# Recognition of a cyanobacterial SNase-like nuclease by a helical minibinder

The target, an SNase-like nuclease from Cyanophyceae: MIVPNQRIKPTLKFIADGDTLKLNYEGQDFHGRARWIDAPEMQKPGQYSDNPQILKHWEWAIKSKEFLGSLITRKPLIIIPYELDQYNRWLCDWYVGTVSASTNIQLQMCLAGMCAYYLPFQYYSFPTTRELSLYTGIIKNCAKAYKLKSGFWKEDKFMLPHEIKSLKL

The starting minibinder, 79 residues long: RRRRRRDEDADREILEMVEELDRVVSDDSMTSQQKIRELQKILNRLLNVMFSGNVSEKQFDKFEKIRDRLIEAMKQLAQ

The two are predicted to dock like this:
């Protein structure tokens, strides 16, 4: 059973995209969604476009997913689940090896320009200093990646994940 | 024309965010948690402008300074 705020070491079943994993913990399959970040959207079955910006977005979705896979290697994947979202995915923080800023996957994805920030509009409290540091670190790493033209920030006028979601494809 | 309109919009956003930041921090009627929530709203607005692709490098640096003020205020309030 997945317990909020409990550090767990699930096994990886597959990587869905740059911000979503399919995981197993003690015989229970679940989707883990990295909180406060947003990966480029994967092309869904049946979607078509010849718009260069949409095609480029789908290219970076694949690159983001592959980069995430390169971070999840021989070391244990450590997940801290917090709550279910409206799609029945566990909103989580993801770590490799140990729990620290240097091993956090969300920070690495943002620094590499493989995810953008995705911050809630709702009321939020920071139960721990670690959570506040992660929240602010995601913001700072996105700005650093933007200035360095890392990952998808090197593209001219890259269509962000929330922008492509508003389109009818 | 489009650049001039965007520069004027960004400058207005900067002024409004600084004024709102100062108002929230100095409001003695708010709890620390209430202040953090209001600072998060300002931060979300700021990030939307910063990453819009419509700000100059100089304006991006100004927004980073305001971002750092917001983050520092949130850290002090969370202690």
């Amino acid at each position: 059973m997945i317990v909020p705020n409990q550090r767990i070491k699930p096994t990886l079943k597959f990587i869905a995209d740059g911000d979503t994993l399919k995981l197993n913990y003690e015989g229970q399959d679940f989707h883990g969604r990295a909180r406060w970040i947003d990966a480029p959207e994967m092309q869904k079955p049946g979607q078509y476009s010849d718009n260069p910006q949409i095609l480029k977005h789908w290219e970076w979705a694949i690159k983001s997913k592959e980069f995430l896979g390169s971070l999840i290697t021989r070391k244990p994947l450590i997940i801290i689940p917090y709550e279910l979202d409206q799609y029945n995915r566990w909103l989580c923080d993801w770590y490799v090896g140990t729990v620290s800023a240097s091993t956090n996957i969300q920070l690495q994805m943002c620094l590499a320009g493989m995810c953008a920030y995705y911050l809630p509009f709702q009321y939020y409290s920071f139960p721990t200093t670690r959570e506040l540091s992660l929240y602010t670190g995601i913001i700072k790493n996105c700005a650093k990646a933007y200035k360095l033209k890392s990952g998808f920030w090197k593209e001219d006028k890259f269509m962000l994940p929330h922008e492509i979601k508003s389109l009818k494809l | 024309r489009r650049r001039r309109r965007r520069d004027e919009d960004a400058d207005r956003e900067i002024l409004e965010m600084v004024e709102e930041l100062d108002r929230v921090v100095s409001d003695d009627s708010m709890t620390s948690q209430q202040k953090i929530r209001e600072l998060q709203k300002i931060l979300n607005r700021l990030l939307n402008v910063m990453f819009s692709g419509n700000v100059s490098e100089k304006q991006f640096d100004k927004f980073e300074k305001i971002r750092d003020r917001l983050i520092e205020a949130m850290k002090q309030l969370a202690q």

The site combined a helical stretch of the target, from Leu132 to Lys147, with nearby Trp153 and a loop bearing Tyr117, Pro120, Phe121 and Tyr123. The binder met it with helices 2 and 3. All structures and binding effects described here were computed, and none was measured.

In each round, a script mutated the reference, meaning the best binder design so far.

## Round 1

Phenylalanine 51 was changed to tryptophan and lysine 75 to glycine. Phe51, on helix 2, had nestled among the target's Tyr117, Cys142, Ala143, Tyr146 and Trp153, while Lys75, on helix 3, had rested on its Leu132.

The pair was predicted to diminish binding greatly and was dropped. Trp51 hydrogen-bonded to target Tyr117 but lost Cys142 and Ala143, and Gly75 hardly reached Leu132. The larger ring may have fitted poorly, or glycine may have loosened the helix.

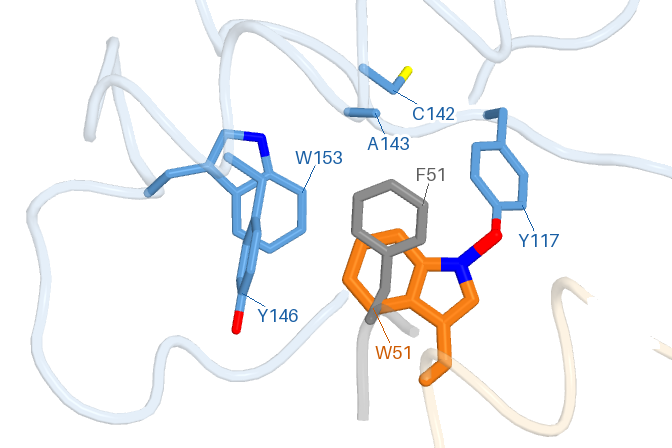
Phenylalanine 51 (gray) to tryptophan (orange), with target Tyr117, Cys142, Ala143, Tyr146 and Trp153 in blue. Only one of the repeated predictions is pictured each time, with dashes for its possible hydrogen bonds; the text counts only contacts that most of the models share.

## Round 2

Arginine 2 to glutamate was paired with phenylalanine 60 to arginine. Arg2, on helix 1, had made no lasting contact, whereas Phe60, on helix 3, had lain against target Ala143, Tyr146 and Lys147.

Predicted binding diminished sharply, and the reference stood. Arg60 kept only Tyr146, and the salt bridge from binder Asp61 to target Lys147 disappeared. A flexible, charged chain was probably a poor replacement for a flat, nonpolar ring.

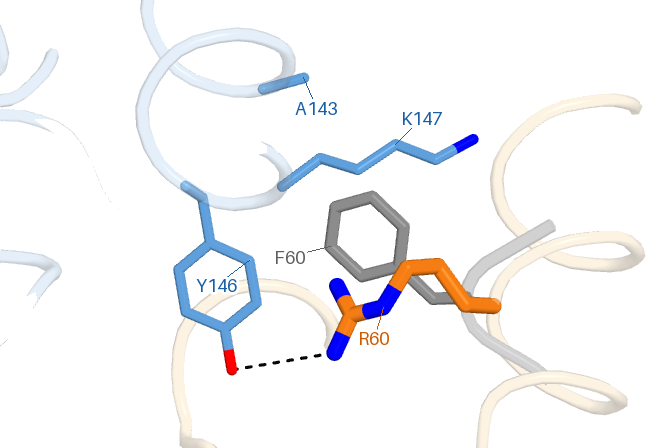
Phenylalanine 60 to arginine, beside target Ala143, Tyr146 and Lys147.

## Round 3

On helix 2, leucine 47 was mutated to lysine and phenylalanine 51 to glutamate. Leu47 had touched target Tyr117 and Ile139, with a backbone hydrogen bond to the former, and Phe51 had filled the adjacent aromatic pocket.

These mutations were predicted to diminish binding severely and were discarded. The variant could not be placed reliably on the target, plausibly because burying charges on a nonpolar surface is costly.

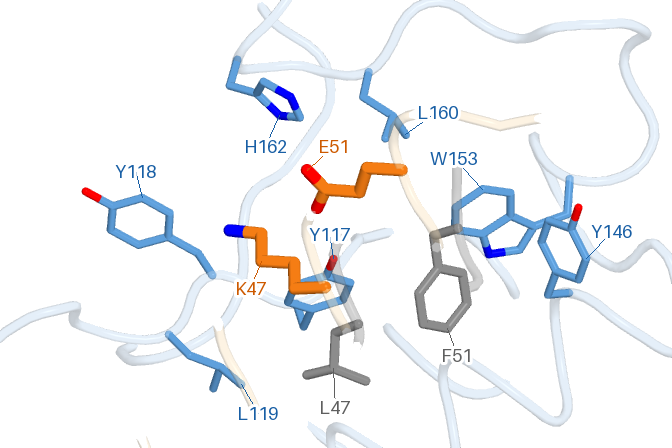
Leucine 47 to lysine and phenylalanine 51 to glutamate, overlaid on the reference pose near target Tyr117, Tyr146 and Trp153.

## Round 4

Arginine 37 to lysine accompanied isoleucine 71 to valine. Arg37, on helix 2, had leaned on target Tyr123, and Ile71, on helix 3, on target Thr136.

Predicted binding was essentially unchanged, so the reference was kept. Lys37 made no lasting contact, while Val71 still met Thr136. This suggested that the arginine's contact mattered little and that a smaller branched residue sufficed at position 71.

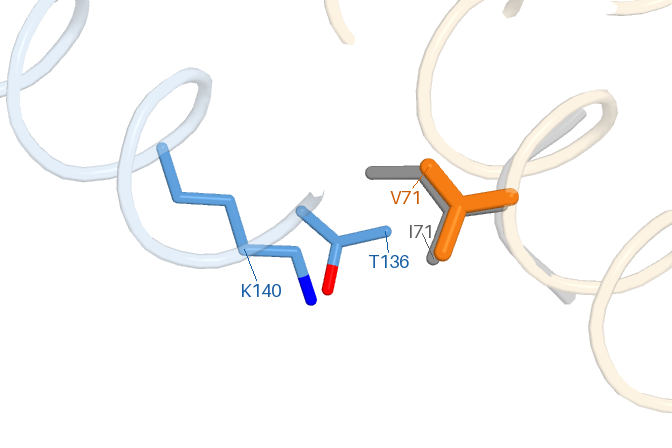
Isoleucine 71 to valine, with target Thr136 and Lys140.

## Round 5

The mutations were phenylalanine 51 to tyrosine and phenylalanine 60 to alanine. Both original rings had touched target Ala143 and Tyr146, from different helices.

Binding was predicted to diminish greatly, and neither change was retained. No dependable pose emerged. A hydroxyl in the nonpolar pocket, the loss of the neighboring ring, or both could have been responsible.

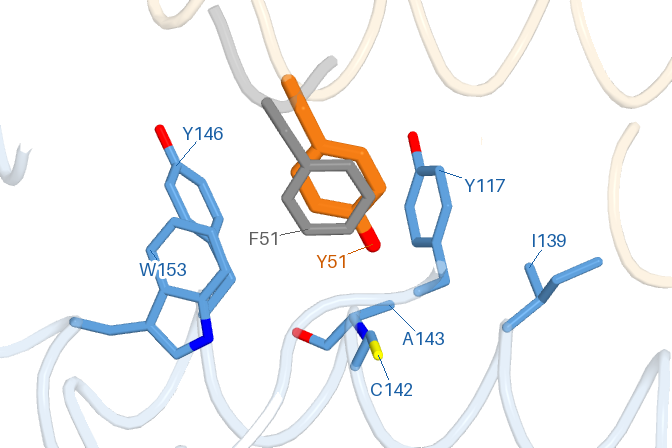
Phenylalanine 51 to tyrosine, among target Tyr117, Cys142, Tyr146 and Trp153.

## Round 6

Leucine 47 was changed to isoleucine and methionine 50 to tyrosine, both on helix 2. Leu47 had sat against target Tyr117 and Ile139, while Met50 had only grazed target Ala143 and Tyr146.

The variant was set aside, with predicted binding much diminished. Ile47 kept both neighbors but lost the backbone hydrogen bond to Tyr117. Tyr50 settled on Ala143, which binder Phe60 no longer touched. Branching near the backbone or crowding by the new ring may have disturbed the fit.

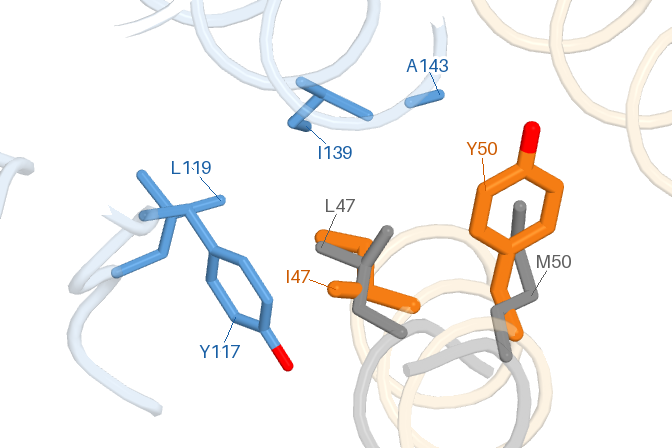
Leucine 47 to isoleucine and methionine 50 to tyrosine, near target Tyr117, Ile139 and Ala143.

## Round 7

Asparagine 44 to methionine came with lysine 75 to leucine. Asn44, on helix 2, had hydrogen-bonded to the backbone of target Pro120, and Lys75 had touched target Leu132.

The pair was predicted to diminish binding and was not adopted. Met44 exchanged the hydrogen bond for contact with target Leu119 and Phe121, while Leu75 stayed on Leu132. Binder Arg37 lost target Tyr123, so the longer methionine may have shifted helix 2 against the loop.

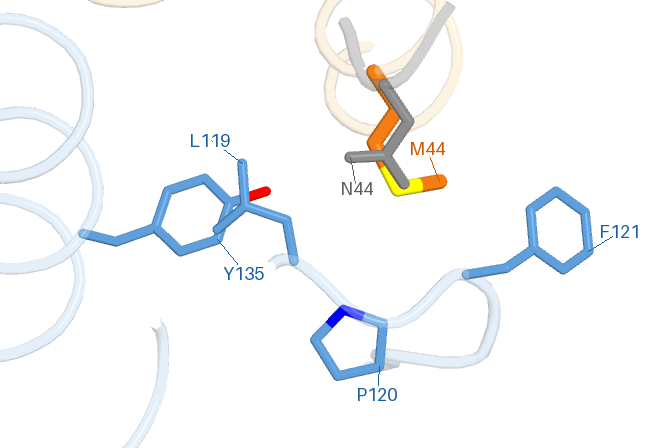
Asparagine 44 to methionine, beside target Leu119, Pro120 and Phe121.

## Round 8

Glutamine 40 was mutated to tryptophan and glutamate 64 to arginine. Gln40, on helix 2, had brushed target Tyr124, Phe126 and Tyr135. Glu64, on helix 3, had formed a salt bridge with target Lys147.

Modelled binding diminished steeply, leaving the reference in place. The variant's pose was uncertain. Arginine could have repelled Lys147, and tryptophan may have lacked room beside the loop.

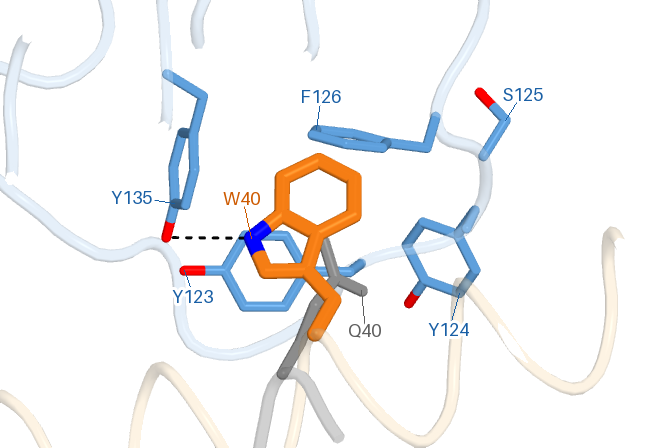
Glutamine 40 to tryptophan, near target Tyr124, Phe126 and Tyr135.

## Round 9

This round combined asparagine 44 to methionine with phenylalanine 51 to tryptophan, replacing the partner of target Pro120 and the occupant of the aromatic pocket.

Together they were predicted to diminish binding greatly and were rejected. Met44 again met target Leu119 and Phe121. Trp51 kept all the pocket contacts and hydrogen-bonded to target Tyr117, so its own contacts did not explain the result. As in round 1, however, binder Phe60 lost target Ala143, hinting that tryptophan displaced its neighbor.

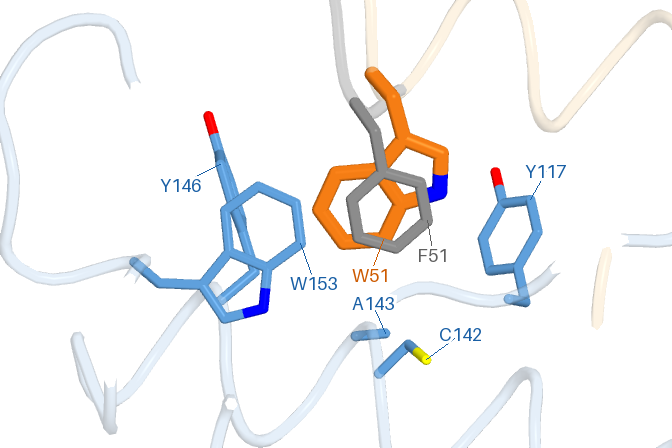
Phenylalanine 51 to tryptophan, among target Tyr117, Cys142, Ala143, Tyr146 and Trp153.

## Round 10

On helix 3, phenylalanine 60 was changed to alanine and methionine 74 to leucine. Phe60 had covered target Ala143, Tyr146 and Lys147, while Met74 had skimmed target Tyr135.

Predicted binding was greatly diminished, and the reference remained. Ala60 made no lasting contact, and binder Asp61 lost its salt bridge. Leu74 stayed peripheral, making the missing ring the likelier cause.

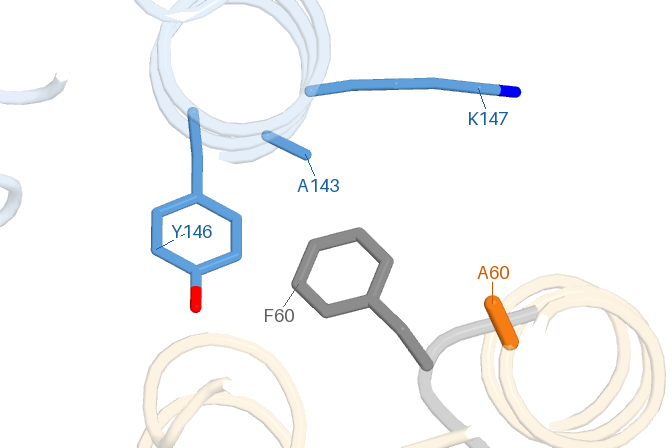
Phenylalanine 60 to alanine, opposite target Ala143, Tyr146 and Lys147.

## Round 11

Asparagine 44 to tyrosine was joined by phenylalanine 60 to tyrosine. The old residues had engaged, respectively, the target's Pro120 backbone and its patch around Ala143.

This pair was predicted to diminish binding sharply and was dropped. Tyr44 lay on target Phe121 without the hydrogen bond, and Tyr60 retained only target Tyr146. Bulk at position 44 or the added hydroxyl at position 60 may have prevented a close fit.

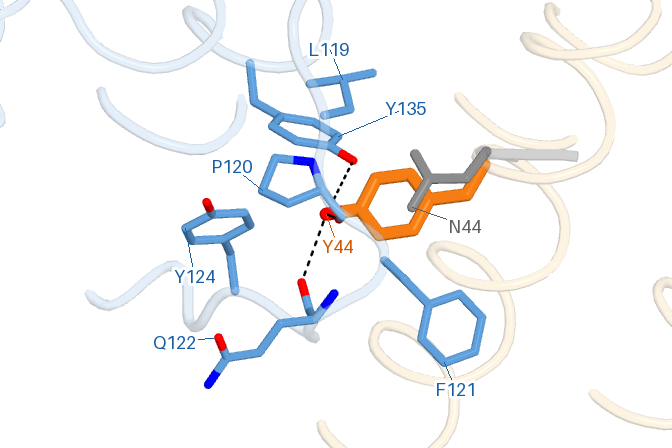
Asparagine 44 to tyrosine, near target Leu119, Pro120 and Phe121.

## Round 12

Arginine 37 was mutated to glutamate and phenylalanine 60 to alanine. Arg37 had touched the target's Tyr123, and Phe60 its Ala143, Tyr146 and Lys147.

Computed binding diminished greatly, and neither mutation was kept. Glu37 only brushed target Tyr124, and Ala60 again had no stable partner. Every replacement of Phe60 had accompanied a large predicted loss, which implicated the ring, although it was never changed alone.

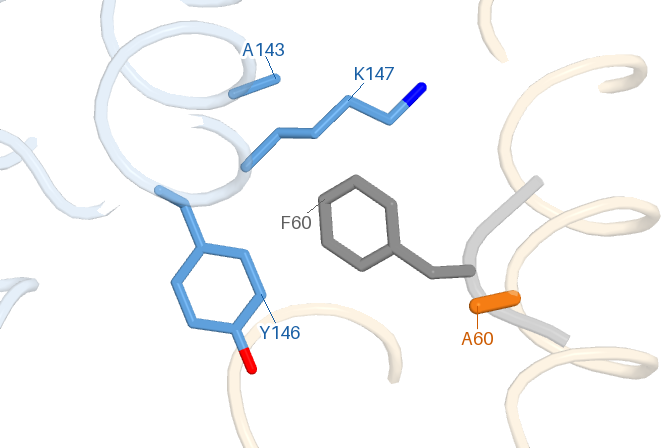
Phenylalanine 60 to alanine, with target Ala143, Tyr146 and Lys147.

## Round 13

Helix 3 received arginine 67 to valine and lysine 75 to histidine. Arg67 had rested against target Ile139, and Lys75 against target Leu132.

The pair was predicted to boost binding, and the variant became the reference. His75 kept Leu132, reached target Ser133 and hydrogen-bonded to target Thr136, while Val67 scarcely met Ile139. Histidine's compact polar ring plausibly suited this partly polar surface, though valine may have contributed. Binder Leu43 lost target Tyr135, as in many rejected variants, suggesting that this contact was dispensable.

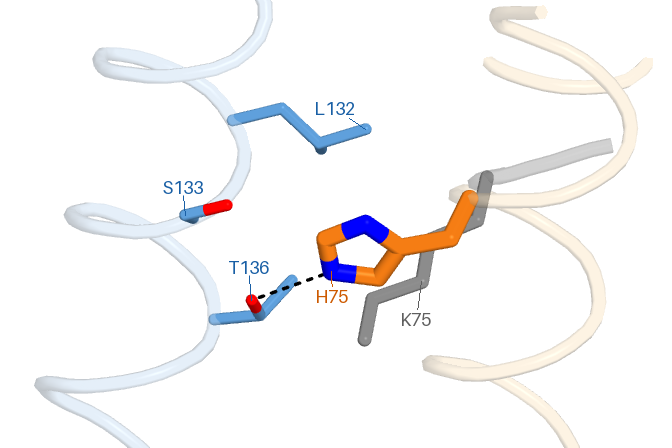
Lysine 75 to histidine, beside target Leu132, Ser133 and Thr136.

## Round 14

Asparagine 44 was changed to alanine and phenylalanine 63 to histidine. In the new reference, Asn44 had lain against target Phe121 without its earlier hydrogen bond. Phe63, on helix 3, had made no lasting target contact.

These mutations were predicted to boost binding further, and both were carried forward. Ala44 still touched Phe121 and His63 stayed off the interface, so their contacts offered no clear explanation. Small, helix-favoring alanine may have let the loop settle closer than methionine or tyrosine did, but its effect was not isolated.

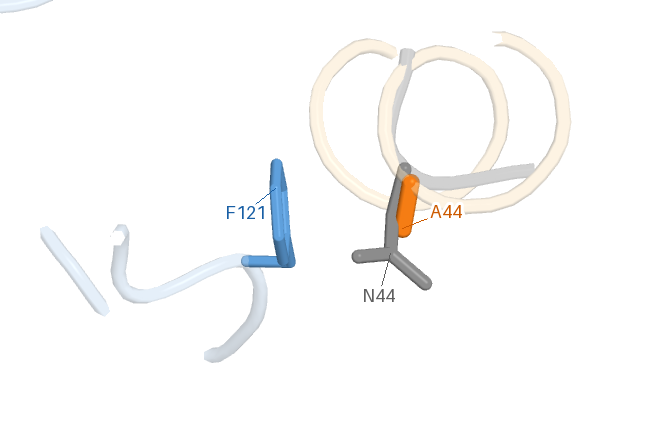
Asparagine 44 to alanine, beside target Phe121.

## Round 15

Arginine 5 to glutamate was paired with arginine 37 to alanine. Arg5, on helix 1, had no stable target partner, and Arg37 by now only grazed target Phe121, Tyr123 and Tyr124.

Predicted binding stayed about level, and the reference was retained. Neither new residue engaged the target, consistent with both positions being peripheral.

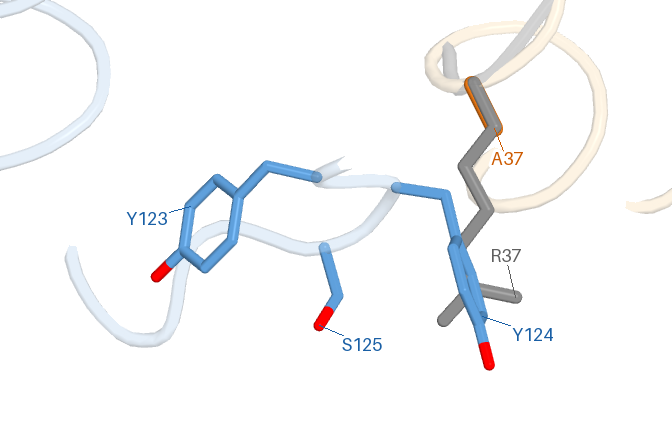
Arginine 37 to alanine, near target Tyr123, Tyr124 and Ser125.

## The final design

The best design was that of round 14: RRRRRRDEDADREILEMVEELDRVVSDDSMTSQQKIRELQKILARLLNVMFSGNVSEKQFDKHEKIVDRLIEAMHQLAQ

Together, Ala44, His63, Val67 and His75 were predicted to boost binding greatly over the start. In the confidently modelled complex, unchanged residues also engaged the loop: binder Gln40, Leu43 and Leu47 joined Ala44 around target Phe121, while binder Ile36, Gln40 and Met74 met target Phe126.

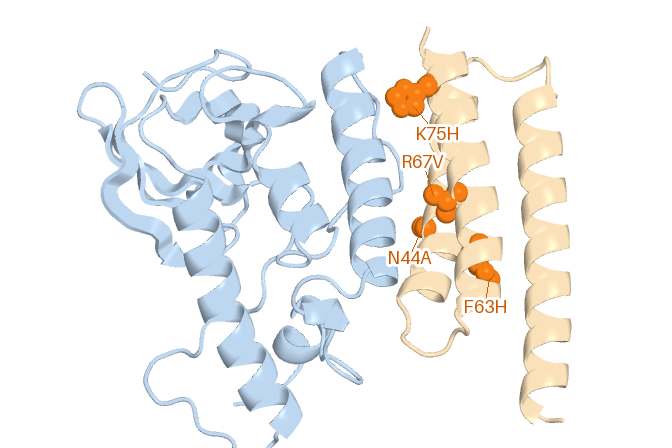
The final complex, with the target pale blue, the binder pale orange and side chains that differ from the start as orange spheres.

## What the target wanted from a binder

The predictions favored a nonpolar core on the binder: Leu47 against the target's Tyr117 and Ile139, Phe51 in its aromatic pocket, and Phe60 across its Ala143, Tyr146 and Lys147. Beside this core, acidic residues at binder positions 61 and 64 paired with target Lys147. The best model also had a small residue at 44 facing target Phe121, a branched nonpolar one at 71, and histidine at 75 hydrogen-bonded to target Thr136. Binder positions 5 and 37 appeared tolerant.

Although mutations always came in pairs, the predictions argued against charges in the core, bulky residues at 40 or 44, a positive charge at 64, and replacement of Phe51 or Phe60, even by another aromatic residue.